User: The target is a tetrapod peptidoglycan-recognition protein: LSPALPALGGEKQSLAPSGAAGDTAQPGDPRCPTIISRRQWGARPPRIRVPLKTPVSFVIIHHTEGNRCTSQASCSREVKGIQNYHMNTQRWPDIGYNFLIGGDGRVYEGRGWRTVGAHAYGWSHRSLGFSFLGNFSNRIPSAAALNAAKSLIQCAVKRGFLKRSYTLKGHRNMNPTSCPGNALYRVISKWPRFKP
The starting minibinder is: QSEESYIIKVKKLDENKFLVEVYLPNGKVLPVEVEFGEDATLKGVSEREIGNKPVLVIFYADDDGDVGELPISIEDLIKAHQ

In silico complex, binder last:
């Protein structure tokens, strides 16, 4: 047990609950899901950003309507493609979502916790946008993805980015759209704090 | 700028940061801090009406000369500052 591996699972890390958090990057960590950083998936830098005043009152669930993915490699490619579409075709300053959720159970950092998104017109300054990678009109996301989204919401509350009194919405509840798809919408409508 | 009653002022905060202030008719000021990447520059700000609702638009250009827009709902800003 050395400083390089002293907490076993890292030279510089400890995983004791109160003063030694568990090893970082553990799949299924109940506190926060694994988050793949912008650097890790190869994000382009944003052209501009507006700081998000946190904690926010809303978390809004989306789907991307694009390809599903089941590995870090394929999900990273999908996120890169979405960023390019948003920045090149729609001429947005960056990928529009705050975070994206892959079928691999990993979360991909979009604009992150502290930047206003472009995901729900009229609501993005008061919300976090979490988008499932894929089209969920006629199928639900994987269990790993659903669990990661639930963990991400709890992580947001615990870290002070989302109010404890938050409201959970699907995108269709805020704007005229079918997003996040009928199948996914039925799932999230049963989650805590959901209001149509 | 339009004929709307809003006044929009822009202050440079540092090399890559601007403060865009929306002055409401009641005297309240809604601040929007905007941070630019190295390859983007501010080209202007304006107010538009979309669907009978006011929208703040921030125009920017990147090093490639492409012009982008960042529309911001003024109603959303008001609610975010409550």
């Amino acid at each position: 047990l050395s400083p390089a591996l002293p907490a076993l699972g890292g030279e510089k890390q400890s995983l004791a609950p109160s003063g030694a958090a568990g090893d970082t990057a553990q799949p299924g960590d109940p506190r926060c899901p694994t988050i793949i950083s912008r650097r890790q998936w190869g994000a382009r830098p944003p052209r501009i950003r507006v700081p998000l005043k946190t904690p926010v009152s809303f978390v809004i669930i989306h789907h991307t309507e694009g390809n599903r993915c089941t590995s870090q490699a394929s999900c990273s490619r999908e996120v890169k493609g979405i960023q390019n579409y948003h920045m090149n075709t729609q001429r947005w300053p960056d990928i529009g979502y705050n975070f994206l959720i892959g079928g691999d159970g990993r979360v991909y950092e979009g604009r992150g916790w502290r930047t206003v998104g472009a995901h729900a017109y009229g609501w993005s300054h008061r919300s976090l946008g979490f988008s499932f990678l894929g089209n969920f009109s006629n199928r639900i996301p994987s269990a790993a993805a659903l669990n990661a989204a639930k963990s991400l919401i709890q992580c947001a509350v615990k870290r002070g980015f989302l109010k404890r009194s938050y409201t959970l919405k699907g995108h269709r509840n805020m704007n005229p759209t079918s997003c996040p798809g009928n199948a996914l919408y039925r799932v999230i409508s049963k989650w805590p704090r959901f209001k149509p | 700028q339009s004929e709307e009653s809003y006044i929009i002022k822009v202050k440079k905060l540092d090399e890559n940061k601007f403060l865009v202030e929306v002055y409401l008719p009641n005297g309240k000021v809604l601040p929007v801090e905007v941070e630019f990447g190295e390859d983007a520059t501010l080209k202007g700000v304006s107010e538009r009406e979309i669907g009978n609702k006011p929208v703040l638009v921030i125009f920017y250009a990147d090093d490639d000369g492409d012009v982008g827009e960042l529309p911001i709902s003024i109603e959303d800003l008001i609610k975010a500052h409550q």
How does it sit?

Advisor: It spans two target loops. Binder residues Val32 to Gly37 run along target Arg47 to Pro51, with binder Val34, Phe36, Tyr60 and Leu70 gathered around target Ile48. From the binder's helix, Asp76 hydrogen-bonds to the backbone of target Trp123, Ser124 and His125 and forms a salt bridge with Arg126. All structures and binding effects here are a model's presumably reasonable guesses, not measurements.

User: Binder Glu35 makes a backbone hydrogen bond and a salt bridge with target Arg49, and Leu70 touches target Ile48. Predict the consequence of p.Glu35Ala with p.Leu70Asp for engagement.

Advisor: Probably far weaker engagement, with no reliable placement. Losing the salt bridge or putting a charge beside Ile48 could each be responsible.

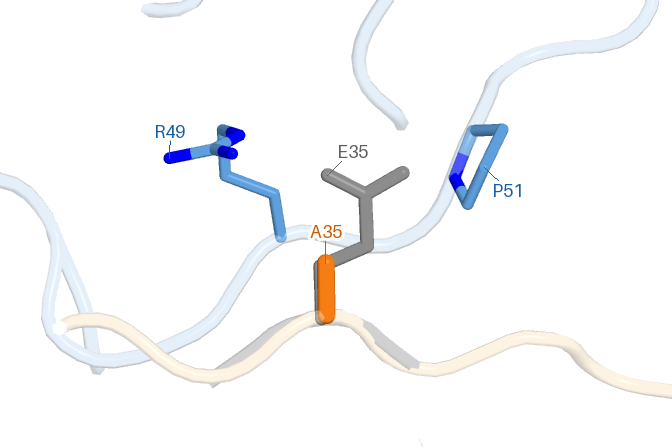
Binder p.Glu35Ala by target Arg49 and Pro51, with the old side chain gray, the new orange and target residues blue. These views use one predicted model apiece and draw its polar contacts as dashes; some don't hold up in repeat predictions, and the text doesn't count them.

User: Binder Gly37 bonds backbone to backbone with target Arg47, and Ile72 touches target His125. Does p.Gly37Glu with p.Ile72Val enhance modelled binding?

Advisor: No, predicted binding falls sharply, and the pose is uncertain. The loop may need glycine's flexibility, but neither substitution is isolated.

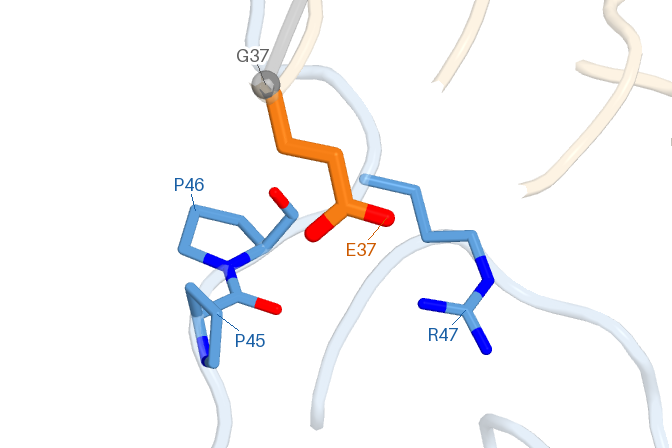
Binder p.Gly37Glu, overlaid on the earlier pose, by target Pro45, Pro46 and Arg47.

User: Binder Glu33 touches target Pro51, while Asp76 grips the target's His125 loop. Would predicted binding be weaker or stronger with p.Glu33Phe and p.Asp76Gly?

Advisor: Much weaker, most likely. Phe33 keeps the Pro51 contact, but Gly76 loses the hydrogen bonds and salt bridge, making it the likelier cause.

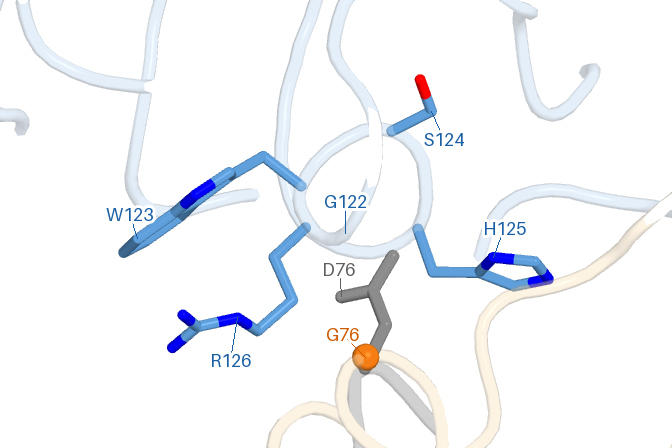
Binder p.Asp76Gly by target Gly122 to Arg126.

User: Binder Phe36 rests against target Ile48. Describe how p.Phe36Leu is expected to bind.

Advisor: It is predicted to bind more tightly, and replaces the starting design as the reference. Leu36 still meets Ile48, while the binder shifts, its Ala80 reaching target His125 and its Ala40 leaving target Arg47. The smaller hydrophobic side chain may fit more comfortably.

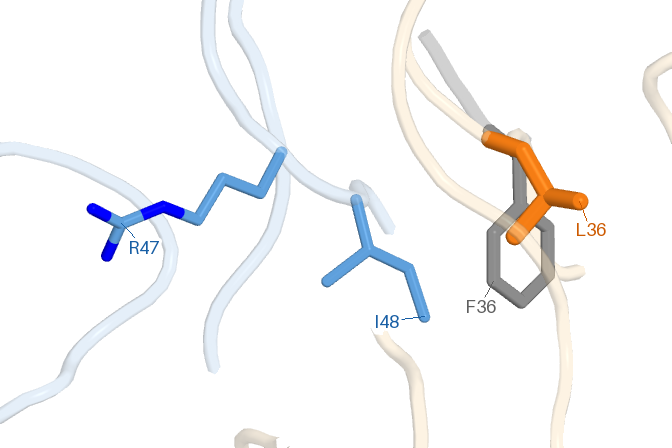
Binder p.Phe36Leu by target Arg47 and Ile48, with the old binder overlaid on the new pose.

User: Binder Val67 grazes target Arg91, and Asp76 pairs with target Arg126. True or false: p.Val67Phe with p.Asp76Glu changes computed binding very little.

Advisor: False; predicted binding deteriorates greatly. In a shifted pose, Phe67 makes a backbone hydrogen bond to Arg91, while Glu76 loses the salt bridge and the bond to target Trp123. Those losses may outweigh the gain.

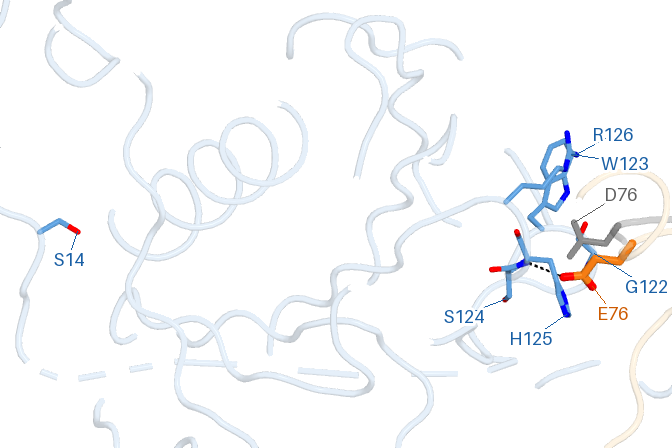
Binder p.Asp76Glu by target Ser14 and Gly122 to Arg126.

User: Binder Lys79 lies against target Arg126, positive beside positive. Say we introduce p.Lys79Trp: gain, loss or no real change?

Advisor: A large predicted loss. Trp79 still touches Arg126, but the pose moves and binder Ala80 loses that arginine. The ring's bulk may cost more than removing the repulsion saves.

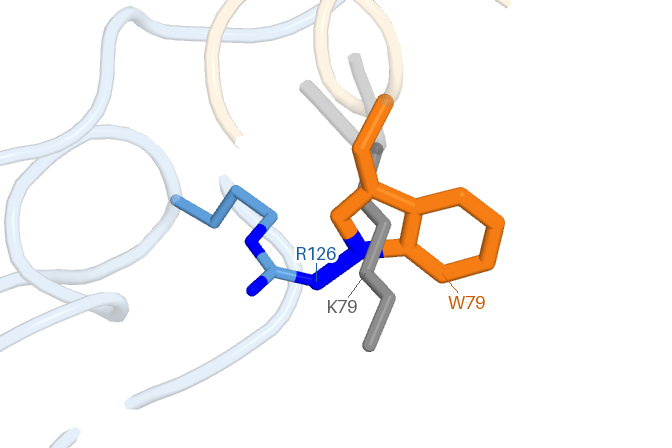
Binder p.Lys79Trp by target Arg126.

User: Binder Ile72 touches target His125. What is p.Ile72Thr predicted to do to engagement?

Advisor: Probably little, so the reference stays. Thr72 keeps that contact despite a shift in pose, suggesting that a smaller, more polar side chain suffices.

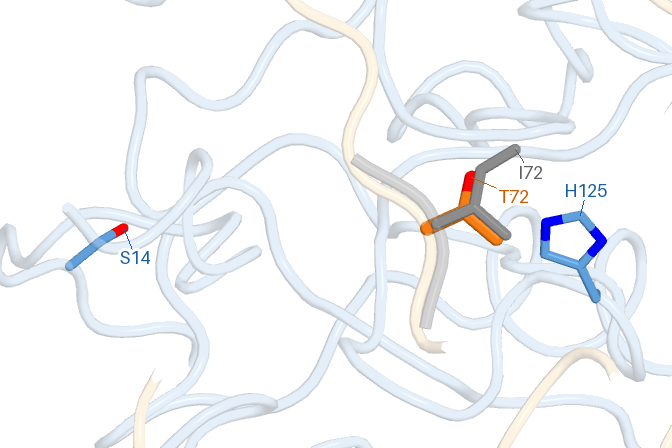
Binder p.Ile72Thr by target Ser14 and His125.

User: Is p.Gly44Ala with p.Leu70Tyr expected to enhance binding?

Advisor: In the reference, binder Gly44 has no lasting contact, and Leu70 only brushes target Ile48 and Val50. The pair greatly reduces predicted binding. Ala44 stays uninvolved, while Tyr70 presses against target Ile48, Val50 and Pro93 in an altered pose. The ring may displace the binder, or alanine may strain its fold.

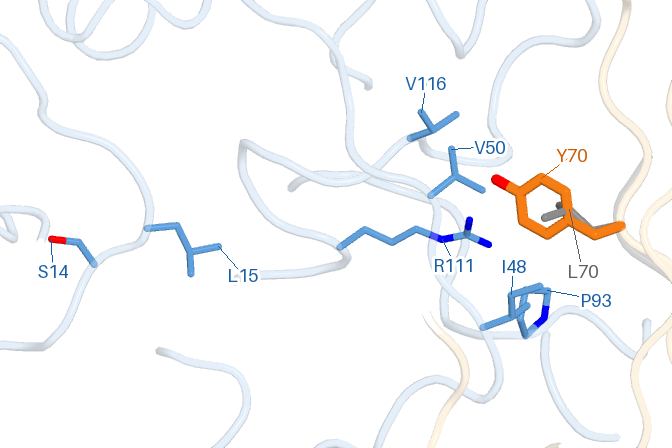
Binder p.Leu70Tyr amid target residues including Ile48, Val50 and Pro93.

User: With p.Asp66Glu and p.Ser73Asp, would predicted binding be weaker than in the reference, or stronger?

Advisor: Binder Asp66 forms a salt bridge with target Arg91, and Ser73 skims target Tyr121 and Gly122. The variant is predicted to be stronger and becomes the reference. As the binder shifts, Asp73 settles against Gly122, Glu66 loses the bridge, and Ala80 leaves target Arg126. The closer fit at Gly122 may help, but neither substitution can be credited alone.

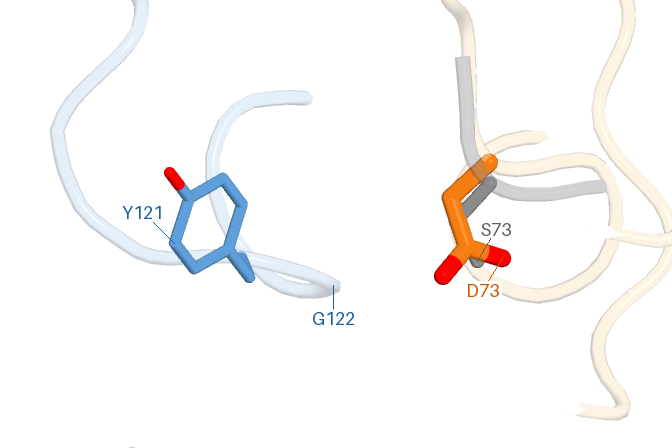
Binder p.Ser73Asp by target Tyr121 and Gly122.

User: Binder Leu36 meets target Ile48, and Asp76 holds the target's His125 loop. Describe the expected binding with p.Leu36Phe and p.Asp76Asn.

Advisor: It is modelled as far weaker, without a dependable pose. This round both undoes an earlier gain and removes the charge facing target Arg126, so both may contribute.

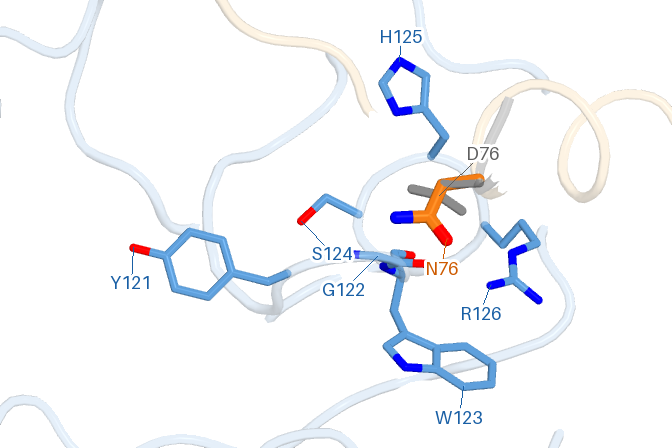
Binder p.Asp76Asn, overlaid on the earlier pose, by target Tyr121 to Arg126.

User: True or false: p.Asp76Glu alone, keeping the charge that pairs with target Arg126, changes modelled binding very little.

Advisor: False; predicted binding deteriorates sharply. Glu76 still hydrogen-bonds to the loop but loses the salt bridge, and binder Asp73 leaves target Gly122. The extra methylene apparently misplaces the carboxylate.

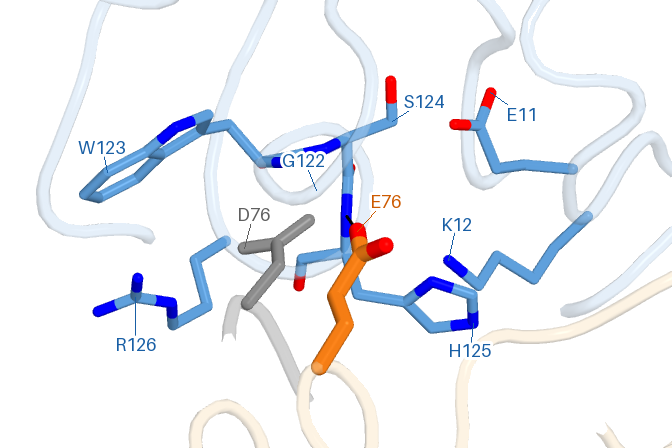
Binder p.Asp76Glu by target Glu11, Lys12 and Gly122 to Arg126.

User: Binder Val34 touches target Ile48. Say we combine p.Val34Leu with p.Asp76Glu at the target's His125 loop: gain, loss or no real change?

Advisor: A predicted loss. Leu34 keeps its contact and binder Ala80 regains target Arg126, but Glu76 again lacks the salt bridge, a plausible cause.

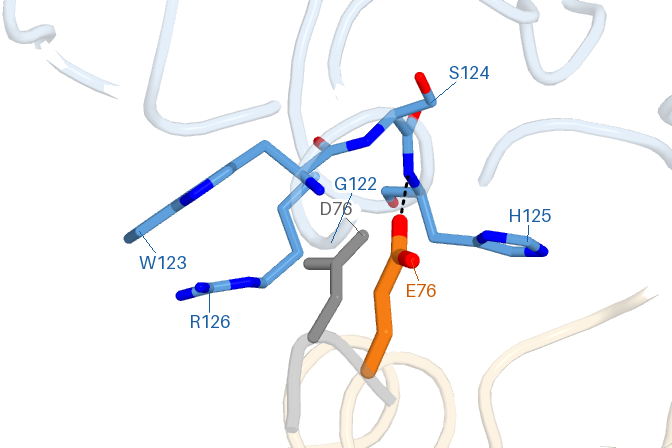
Binder p.Asp76Glu by target Gly122 to Arg126.

User: Predict the consequence of p.Lys53Tyr for engagement.

Advisor: Binder Lys53 has no regular partner on the target, yet predicted engagement is weaker. Tyr53 grazes target Tyr121, and binder Val67 gains a backbone hydrogen bond to target Arg91. These contacts don't explain the decline.

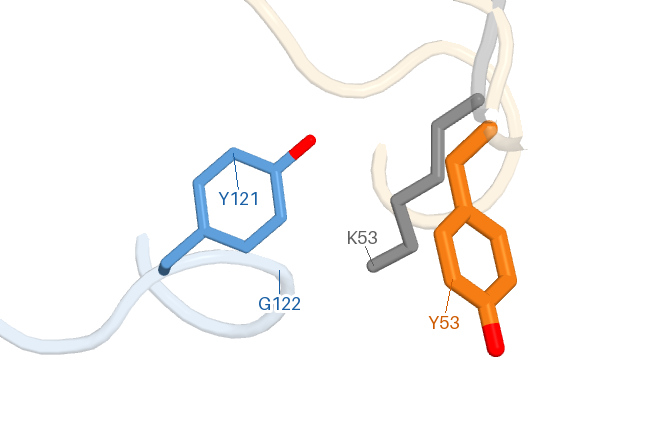
Binder p.Lys53Tyr by target Tyr121 and Gly122.

User: Binder Val32 sits against target Val50. Does p.Val32Thr enhance predicted binding?

Advisor: No, it is expected to reduce binding. Thr32 hardly reaches Val50. Its shape resembles valine's, but a hydroxyl probably suits this hydrophobic neighbour less than a methyl does.

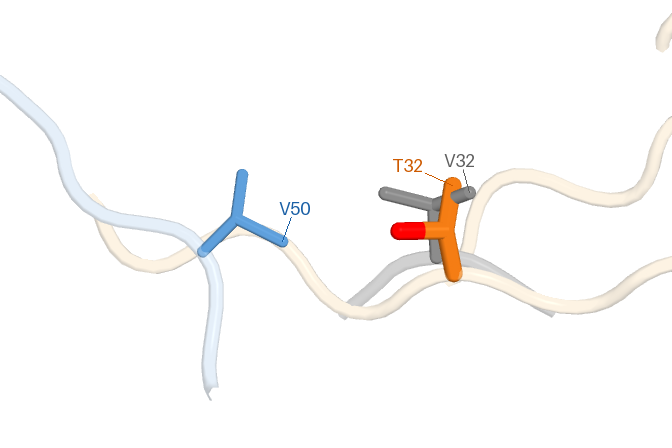
Binder p.Val32Thr by target Val50.

User: Would p.Leu77Glu make predicted binding weaker or stronger?

Advisor: Binder Leu77 has only a light contact with target His125 in the reference. The variant is expected to be much weaker, with no trustworthy pose. Leucine may hold the helix against the binder's core, where a charge would be disruptive.

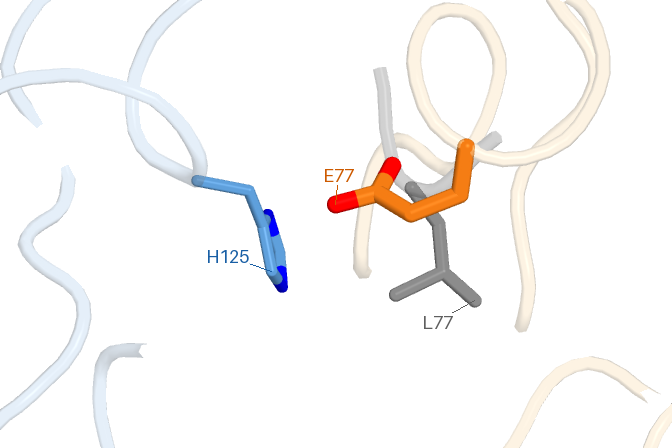
Binder p.Leu77Glu, overlaid on the earlier pose, by target His125.

User: Describe how p.Glu4Asp is expected to bind compared with the reference.

Advisor: Binder Glu4 makes no persistent target contact. The variant is predicted to bind much like the reference, which stays. Asp4 is equally uninvolved, presumably why little changes.

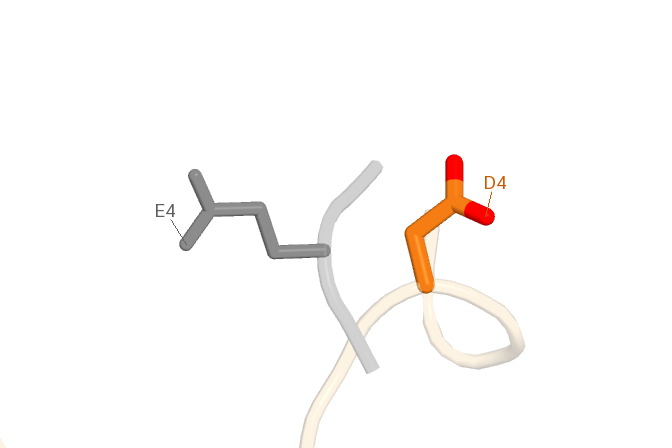
Binder p.Glu4Asp, with the old binder overlaid on the new pose and no target residue close enough to draw.

User: True or false: p.Ile50Leu with p.Asp76Glu changes computed binding very little.

Advisor: Binder Ile50 lies outside the interface, while Asp76 bridges to target Arg126. False; predicted binding deteriorates. Leu50 adds no contact, the bridge disappears, and binder Asp73 leaves target Gly122, again implicating glutamate.

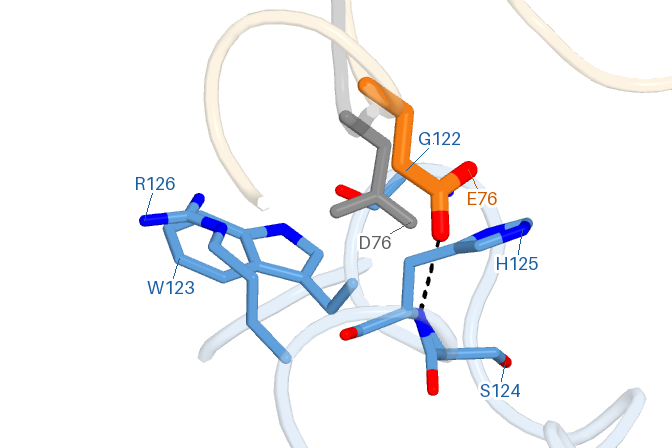
Binder p.Asp76Glu by target Gly122 to Arg126.

User: Say we introduce p.Gly68Glu: gain, loss or no real change?

Advisor: Binder Gly68 has no stable target contact. No real change is predicted, so the reference stays. Binder Glu68 and Asp64 both gain salt bridges with target Arg91, but such pairs may only just repay the cost of shedding water.

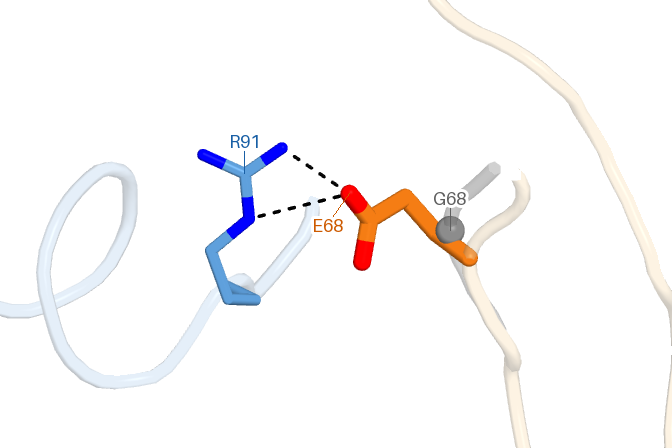
Binder p.Gly68Glu by target Arg91.

User: Which design comes out best?

Advisor: The one carrying p.Phe36Leu, p.Asp66Glu and p.Ser73Asp, which has a confidently modelled interface and far better predicted binding than the start: QSEESYIIKVKKLDENKFLVEVYLPNGKVLPVEVELGEDATLKGVSEREIGNKPVLVIFYADDDGEVGELPIDIEDLIKAHQ

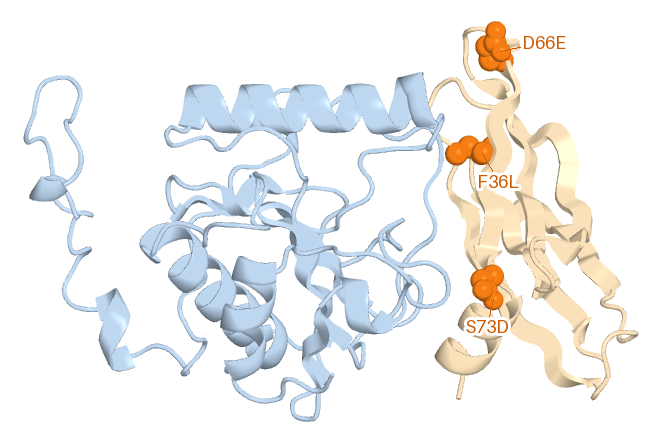
The final complex, with the target pale blue, the binder pale orange and the substituted side chains as orange spheres.

User: What does this target want from a binder?

Advisor: The predictions favor a hold on both loops. At target Ile48 and Val50, they favor a hydrophobic patch of binder Val32, Val34, Leu36, Tyr60 and Leu70, with leucine over phenylalanine at 36 and valine over threonine at 32. Alongside it, binder Glu35 and Gly37 pair with the target backbone, and the acidic Glu35 and Asp62 meet target Arg49 and Arg47.

At target Gly122 to Arg126, they favor aspartate at binder position 76: every variant replacing it fares worse, even with glutamate alone. Binder Glu66 and Asp73 are favored as a pair, and position 72 tolerates threonine. The predictions argue against glutamate at binder position 77, tryptophan at 79 and tyrosine at 53, and show no benefit from extra salt bridges to target Arg91.